# Engineering an antibody Fv against an MJ0042 finger-like domain protein

The target was the MJ0042 family finger-like domain-containing protein from Actinomycetes.

Target sequence (residues cited without a prefix): MTAPLDGNAIAGPLSELFAVDLAAATVTCASCGSSGPLAAHDLYPDAPALVVRCPSCTEVVLRFASDSRGIRLEMTGTRLLTVATPGDQAASLA

Starting Fv (heavy chain H: and light chain L:, each numbered sequentially): VH: QVQLVQSGAEVKKPGASVKVSCKASGYTFTDYVMHWVRQAPGQGLEWMGRIILDIGDTKYAPRLQDRVTMTRDTSTSTVYMELSSLRSEDTAVYYCARLFSPYGDYWGQGTTVTVSS VL: DVVMTQSPLSLPVTLGQPASISCKSSQSLVYGNVENTLNWFQQRPGQSPRRLIYEISKRASGVPDRFSGSGSGTDFTLKISRVEAEDVGVYYCMQVPGQLYTFGQGTRLEIK

Structure prediction before any mutation:
């Protein structure tokens, strides 16, 4: 696969680690400072790991792998992960 | 320790091509993006493009898109930048750089390319 | 296309005095908070560039606290509270709209 998926595709895998729904989470890139919803990020599903890259600077924000030995999540490329409370998520209609 | 070591200076005639190499060591090569930036004498920095090293995907500055090609060889941890149809205004120092800020920015030592008739 | 415009392009400063460099982007890039990608780089004579400021106002590791960044929208500023001899060099602002690293034309800081 040469084209990336949108970042919503990692929400399912991430639900194995997080009690809150991360589909609406905001990621601030540790490399360039761009901040935006996970869905706006580019997901590269090539083995061996799922790789999410910043849509602004292309650097990795997340790496996720799951196999028989467990789950690995690398988040070094994420400076901040922000999850809105349920009431706040409904307020942003443009 | 992270090192980016570039190939040596080049002197070229107009119309030729140049291929500059950048060998990385001290980290997992394919985990990162590599950038190329050039600087003509007395001028500012110009971003040329980047390559995603695990999949080979490239993005080039629009001004250079028709003349620049970036490739990599994962077995030797080496990135290449090729610029074709050289002109005198392509005379510059060419840098490779890893700009993944959380682990620090690393720049190659620079490669001087001189294009003269 | 986004253009980053710096002023002044040449900045002679007396040692120990403050310096201020302006950077303006041609467009306000608020979608995805791209303005937060505003960085400042320093290039000392004969050296590779180094990052000074990221995310508009945050100092990179090892950067003295006499350097500060500010701004929002299209207008950004780098300040040096007291210029020292080692601050001689060229300063670049940069943003990353649409995967394109976009540098300003540079401001040459010199001791007069």
């Amino acid at each position: 696969m040469t084209a990336p998926l949108d970042g919503n595709a990692i929400a399912g895998p991430l639900s194995e680690l997080f009690a809150v729904d991360l589909a609406a989470a905001t990621v601030t890139c540790a490399s360039c400072g761009s901040s935006g919803p996970l869905a706006a990020h580019d997901l590269y599903p090539d083995a061996p790991a799922l790789v999410v890259r910043c849509p602004s600077c292309t650097e990795v924000v997340l790496r996720f792998a799951s196999d028989s030995r467990g789950i690995r999540l690398e988040m070094t490329g994420t400076r901040l992960l922000t999850v809105a409370t349920p009431g706040d998520q409904a307020a942003s209609l443009a | 320790q992270v090192q980016l070591v570039q190939s040596g200076a080049e002197v070229k005639k107009p119309g030729a091509s140049v291929k500059v190499s950048c060998k990385a060591s001290g980290y997992t090569f394919t985990d990162y993006v590599m950038h190329w930036v050039r600087q003509a004498p007395g001028q500012g920095l110009e971003w040329m493009g980047r390559i995603i090293l695990d999949i080979g995907d490239t993005k080039y500055a629009p001004r250079l898109q028709d003349r620049v090609t970036m490739t990599r060889d994962t077995s030797t941890s080496t990135v290449y930048m090729e610029l074709s149809s050289l002109r005198s205004e392509d005379t510059a120092v060419y840098y490779c750089a890893r700009l993944f800020s959380p682990y620090g920015d690393y720049w190659g030592q620079g490669t001087t390319v001189t294009v003269s008739s | 296309d986004v253009v980053m415009t710096q002023s002044p392009l040449s900045l002679p400063v007396t040692l120990g005095q403050p310096a201020s460099i302006s950077c303006k982007s041609s467009q306000s890039l608020v979608y995805g908070n791209v303005e937060n990608t505003l960085n400042w780089f320093q290039q000392r004579p004969g050296q590779s560039p180094r990052r000074l400021i990221y995310e508009i106002s945050k100092r990179a590791s090892g950067v003295p606290d006499r350097f500060s960044g500010s701004g929002s929208g299209t207008d950004f500023t780098l300040k040096i509270s007291r210029v020292e001899a080692e601050d001689v060099g060229v300063y670049y602002c940069m943003q990353v709209p649409g995967q394109l690293y976009t540098f300003g034309q540079g401001t040459r800081l010199e001791i007069k």

All structures and outcomes were computed rather than measured, so every effect on binding is a prediction.

## 1. H:P102E, L:G98D and L:Y101F

The starting design served as the first incumbent. Its H:P102, in CDR-H3, rested against A30, while in CDR-L3, L:G98 grazed S56 and L:Y101 contacted C57. The predicted verdict on the mutant was a greatly improved binder, and it became the incumbent.

H:E102 stayed against A30 and added a main-chain hydrogen bond to it, and its neighbors gained bonds to the backbone of S31 and T76. L:F101 kept the C57 contact, and L:D98 had no stable partner. Better backbone pairing along CDR-H3 may explain the gain, although no change was tested alone.

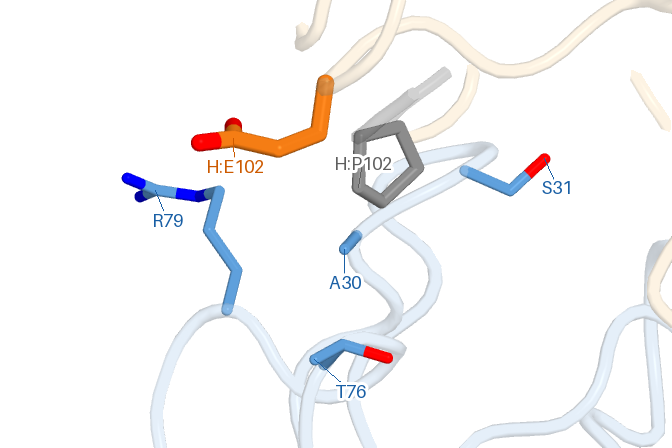
H:P102E near A30, S31, T76 and R79, with the old side chain gray, the new one orange and target residues blue. Here and below, any dashes link polar atoms that lie close in one sampled model; the description keeps to bonds found in a majority of the models.

## 2. H:D31K, H:F100W and H:S101R

H:D31 in CDR-H1 formed a salt bridge with R63. In CDR-H3, H:F100 lay against A30, S31 and E59, and H:S101 bonded to the backbone of A30 and S31. The mutant was predicted to bind far less readily and was discarded.

H:K31 reached E74 but placed a positive charge beside R63, as H:R101 did beside R79. H:W100 exchanged A30 for G77. Charge repulsion was a plausible cause, perhaps compounded by the larger ring.

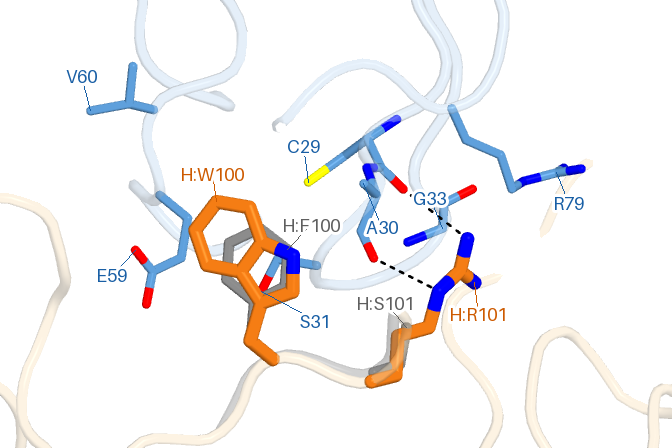
H:S101R and H:F100W near A30, S31, E59 and R79.

## 3. L:N36Y

L:N36 in CDR-L1 touched G33 and hydrogen-bonded to its backbone. With tyrosine here, the Fv was predicted to bind more tightly, and the change was kept.

L:Y36 settled against S56. Elsewhere in the loop, L:N33 met P37, L:V34 met P55, and L:E35 paired its backbone with that of S35, while L:T37 lost contact with C32 and S34. The aromatic ring appeared to favor a better seating of the whole loop, which outweighed the lost hydrogen bond.

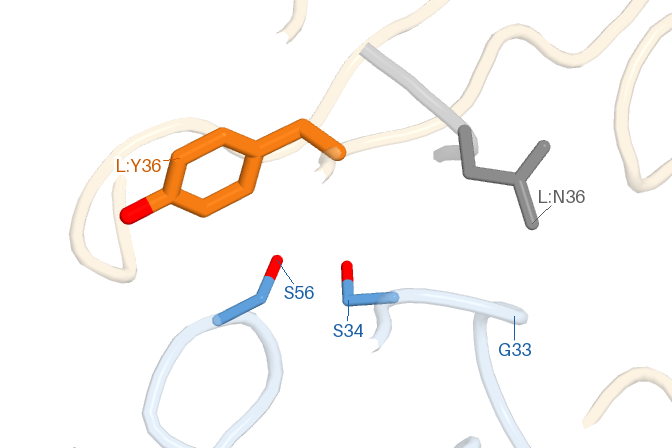
L:N36Y near G33, S34 and S56.

## 4. H:F100Y, L:Y36N and L:F101Y

H:F100 contacted A30, S31 and E59, L:Y36 contacted S56, and L:F101 contacted C57. Both light-chain changes restored starting residues. The computed verdict was an impaired binder, so the incumbent stood.

The new tyrosines kept the partners of the phenylalanines they replaced, but L:N36 made no lasting contact. Losing the ring at L:36 was the likeliest cause, in agreement with mutant 3, though the added hydroxyls may also have mattered.

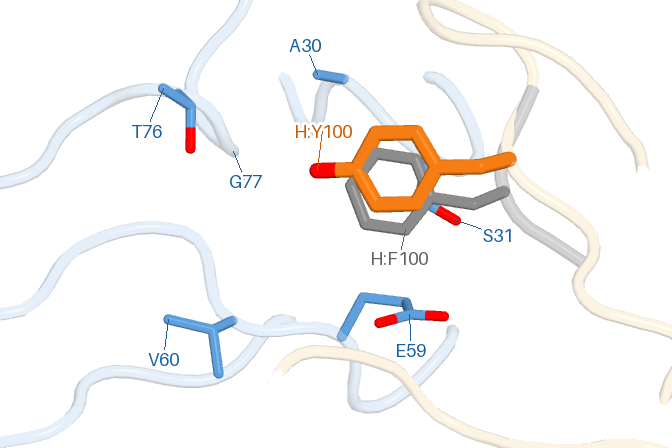
H:F100Y near A30, S31 and E59.

## 5. H:Y32R, H:I52L and L:E35K

H:Y32 in CDR-H1 leaned on E59, H:I52 in CDR-H2 leaned on R53, and L:E35 paired with the S35 backbone. The mutant was expected to bind more readily, and all three changes were carried forward.

H:R32 formed a salt bridge with E59 and a hydrogen bond to S31. H:L52 reached Y44 as well as R53, and L:K35 preserved the backbone pairing. H:F100 now lay against S31, C32 and C57. Giving E59 a complementary charge probably helped, as may the broader leucine packing.

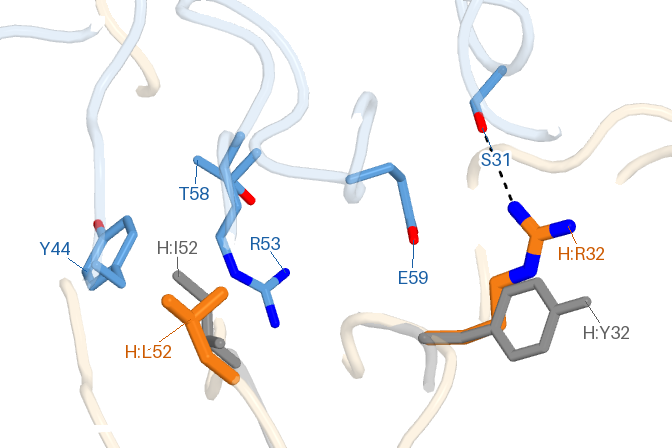
H:I52L and H:Y32R near S31, Y44, R53 and E59.

## 6. H:F100W, L:T37V and L:Q99S

H:F100 sat against S31, C32 and C57. L:T37 touched G33 and bonded to the C32 backbone, while L:Q99 touched T58 and bonded to D42. The mutant was predicted to bind much more loosely and was set aside.

Valine, lacking a hydroxyl, lost the bond to C32. The shorter L:S99 gave up D42 and paired with the S56 backbone, and H:W100 left both cysteines. Any of these losses could have contributed.

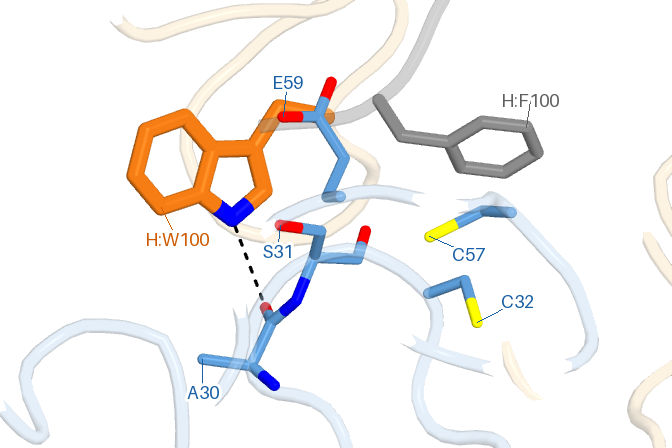
H:F100W near A30, S31, C32 and C57.

## 7. H:L52D, H:G56Y and L:V96D

H:L52 contacted Y44 and R53, H:G56 had no consistent partner, and L:V96 in CDR-L3 held S56 through packing and a backbone hydrogen bond. The predicted verdict was a severely impaired binder, and the incumbent remained.

The complex could not be modeled reliably, so contacts offered no explanation. One possibility was the cost of stripping water from carboxylates placed where hydrophobic side chains had been.

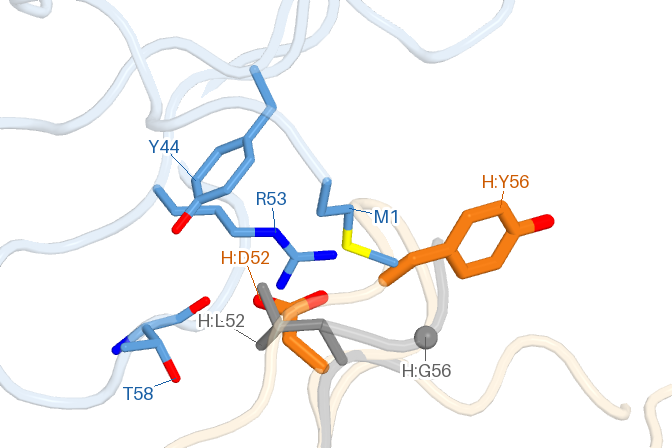
H:L52D and H:G56Y laid onto the incumbent's pose, near M1, Y44, R53 and T58.

## 8. H:R50Q

H:R50 in CDR-H2 only brushed T58. With glutamine in its place, the Fv was expected to bind about as readily as before, and the change was not adopted.

H:Q50 packed against T58 and hydrogen-bonded to it, and L:Q99 gained contacts, but L:F101 lost C57. The gains and the loss may have canceled: a new hydrogen bond need not improve a design.

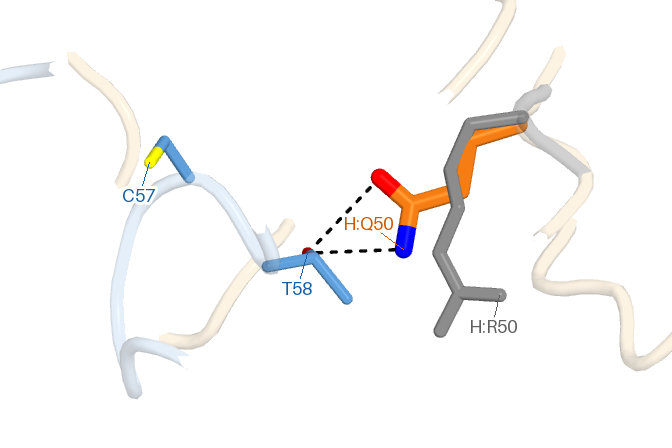
H:R50Q near C57 and T58.

## 9. H:R32K, H:F100Q and L:K35N

H:R32 engaged S31 and E59, H:F100 covered S31, C32 and C57, and L:K35 paired with S35. Modeled binding was looser than the incumbent's, and the mutant was dropped.

Although still positive, H:K32 scarcely reached E59 and made no bond to S31. H:Q100 contacted S31 and E59 but neither cysteine. L:N35 kept the backbone pairing and added a hydrogen bond to S35. The heavy-chain losses apparently outweighed both this and a new salt bridge from H:E102 to R79.

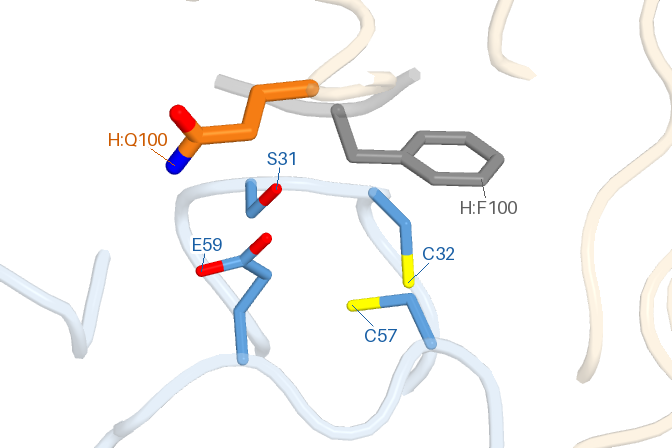
H:F100Q near S31, C32, C57 and E59.

## 10. H:V33I, H:F100L and L:V96I

H:V33 touched T58 and E59, bonding to the latter through its backbone. H:F100 touched S31, C32 and C57, and L:V96 held S56. The computed verdict was a roughly equivalent binder, so the incumbent was retained.

Both isoleucines preserved the backbone bonds, with H:I33 losing T58 and L:I96 gaining C57. H:L100 contacted only E59, while H:E102 formed a salt bridge with R79. These hydrophobic exchanges seemed to redistribute contacts without net benefit.

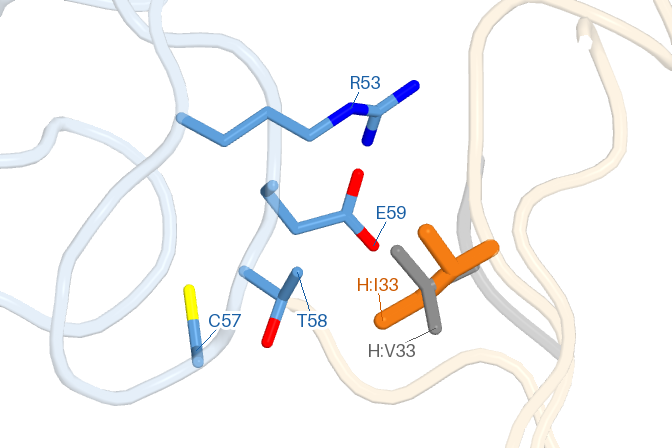
H:V33I near R53, C57, T58 and E59.

## 11. H:R32T, H:L52E and L:F101Y

H:R32 bonded to S31 and E59, H:L52 rested on Y44 and R53, and L:F101 rested on C57. The mutant was predicted to bind far less readily and was not kept.

No dependable binding geometry emerged, leaving the cause uncertain. Threonine could not supply a salt bridge, and an acid at H:52 again accompanied a large decline despite the nearby positive R53.

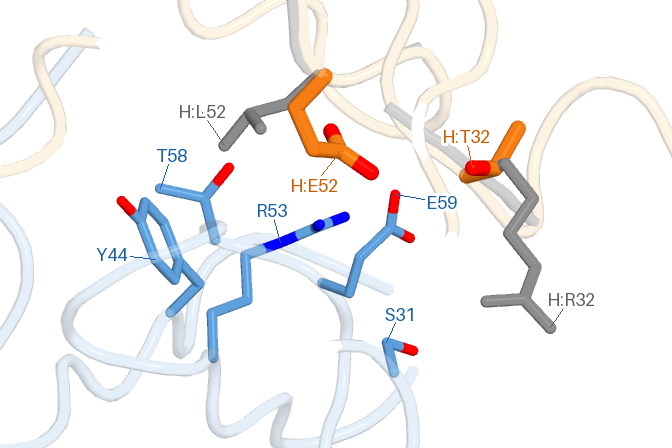
H:L52E and H:R32T laid onto the incumbent's pose, near S31, Y44, R53 and E59.

## 12. L:K35P

L:K35 met the target through a main-chain hydrogen bond with S35. The proline mutant was predicted to bind much more loosely, and lysine stayed.

L:P35 made no persistent contact, and its neighbors lost P37 and P55. Proline has no amide hydrogen and restricts backbone geometry, so it probably broke the pairing and unseated the loop. Glutamate, lysine and asparagine had all supported that pairing.

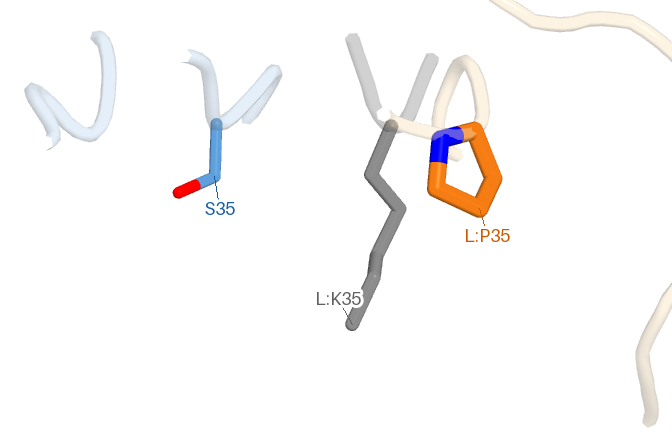
L:K35P beside target residue S35.

## 13. H:D57E, H:F100M and L:D98N

H:D57 in CDR-H2 grazed M1 and Y44, H:F100 lay on S31, C32 and C57, and L:D98 grazed P55. The predicted verdict was an essentially equivalent binder, leaving the incumbent in place.

The longer H:E57 hydrogen-bonded to Y44, H:M100 contacted S31 and E59, and L:N98 remained peripheral. H:R32 lost its bond to S31, while H:S101 gained bonds there. Methionine appeared tolerable, although gains elsewhere could have masked a cost.

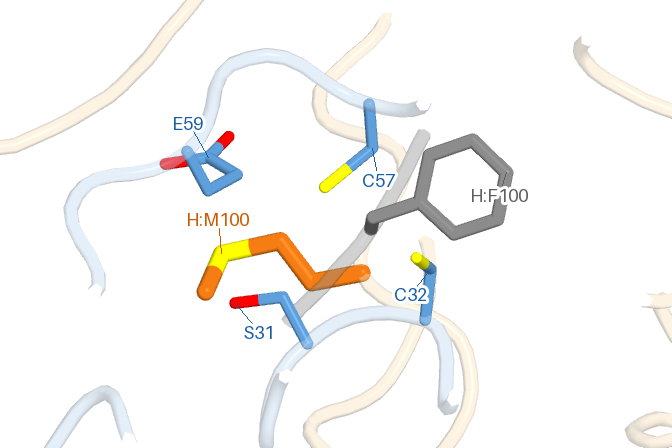
H:F100M near S31, C32, C57 and E59.

## 14. H:L52W, L:K35Y and L:E55H

H:L52 contacted Y44 and R53, and L:K35 paired with S35. L:E55 in CDR-L2 touched G33 and formed a salt bridge with R79. The mutant was expected to bind far less readily and was rejected.

Its placement on the target was too uncertain to interpret. Crowding by tryptophan and removal of the charge facing R79 were both plausible causes.

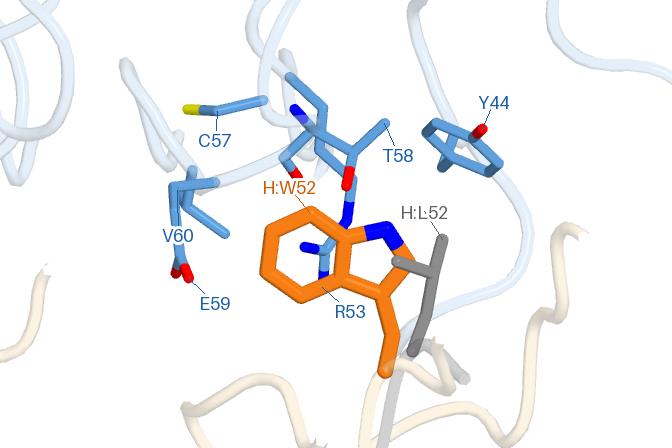
H:L52W laid onto the incumbent's pose, near Y44, R53, T58 and E59.

## 15. H:R32H

H:R32 combined a hydrogen bond to S31 with a salt bridge to E59. With histidine, the Fv was predicted to bind more loosely, so arginine was retained.

H:H32 hydrogen-bonded to E59 but reproduced neither original interaction, as suited a shorter, mostly neutral side chain. This single change isolated the value of arginine. Together with the lysine in mutant 9, it suggested that reach and hydrogen-bond geometry mattered alongside charge.

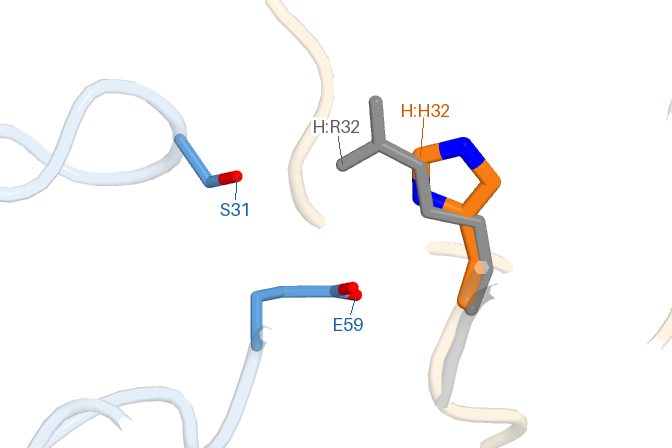
H:R32H near S31 and E59.

## 16. H:D57V, L:V34Y and L:Y36Q

H:D57 lightly touched M1 and Y44, L:V34 rested on P55, and L:Y36 rested on S56. The computed verdict was a greatly impaired binder, and the incumbent stood.

H:V57 contacted M1, L:Y34 spread across S34, S35, G36 and P55, and L:Q36 still met S56. These contacts did not readily explain the decline. Loss of the L:36 ring, or of the bond from H:R32 to S31, may have contributed.

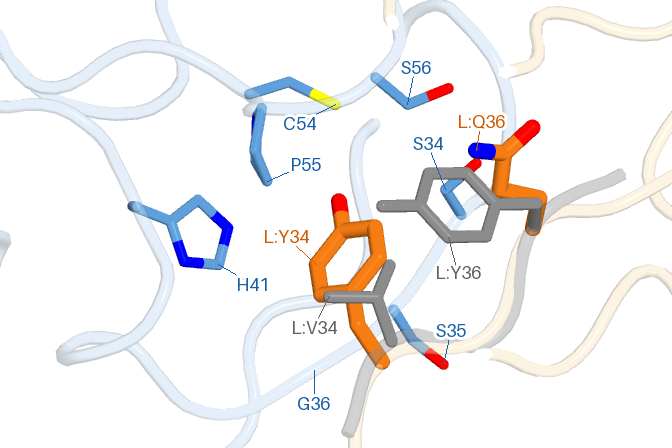
L:V34Y and L:Y36Q near S34, S35, G36, P55 and S56.

## What the predictions favored

The best design was mutant 5, which carried H:Y32R, H:I52L, H:P102E, L:E35K, L:N36Y, L:G98D and L:Y101F. It was predicted to bind far better than the starting Fv, with moderate confidence in the modeled interface.

Final sequence: VH: QVQLVQSGAEVKKPGASVKVSCKASGYTFTDRVMHWVRQAPGQGLEWMGRILLDIGDTKYAPRLQDRVTMTRDTSTSTVYMELSSLRSEDTAVYYCARLFSEYGDYWGQGTTVTVSS VL: DVVMTQSPLSLPVTLGQPASISCKSSQSLVYGNVKYTLNWFQQRPGQSPRRLIYEISKRASGVPDRFSGSGSGTDFTLKISRVEAEDVGVYYCMQVPDQLFTFGQGTRLEIK

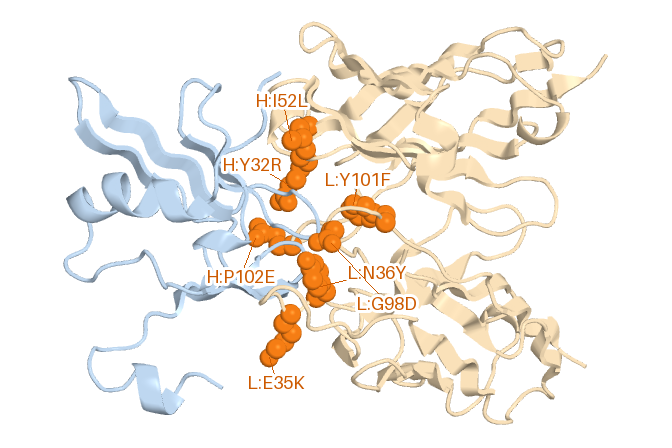
The final complex, with the target pale blue, the binder pale orange and side chains that differ from the start as orange spheres.

The clearest preferences came from single changes. The predictions favored arginine at H:32 to span S31 and E59, tyrosine at L:36 against S56, and a residue at L:35 whose backbone could pair with S35.

Combined changes gave more tentative support to a medium-sized aliphatic residue at H:52 against Y44 and R53, and to glutamate at H:102. At H:100, phenylalanine served well, with leucine and methionine apparently tolerated. The best design also kept acidic H:D31, H:D54 and L:E55 opposite R63, R53 and R79, respectively. Polar L:T37 and L:Q99 bonded to C32 and D42, while hydrophobic H:V33, L:V96 and L:F101 lined the stretch from S56 to E59.

The predictions disfavored proline at L:35 and histidine at H:32. Less directly, they argued against acids or tryptophan at H:52, tryptophan or polar residues at H:100, and added positive charge beside R63 or R79.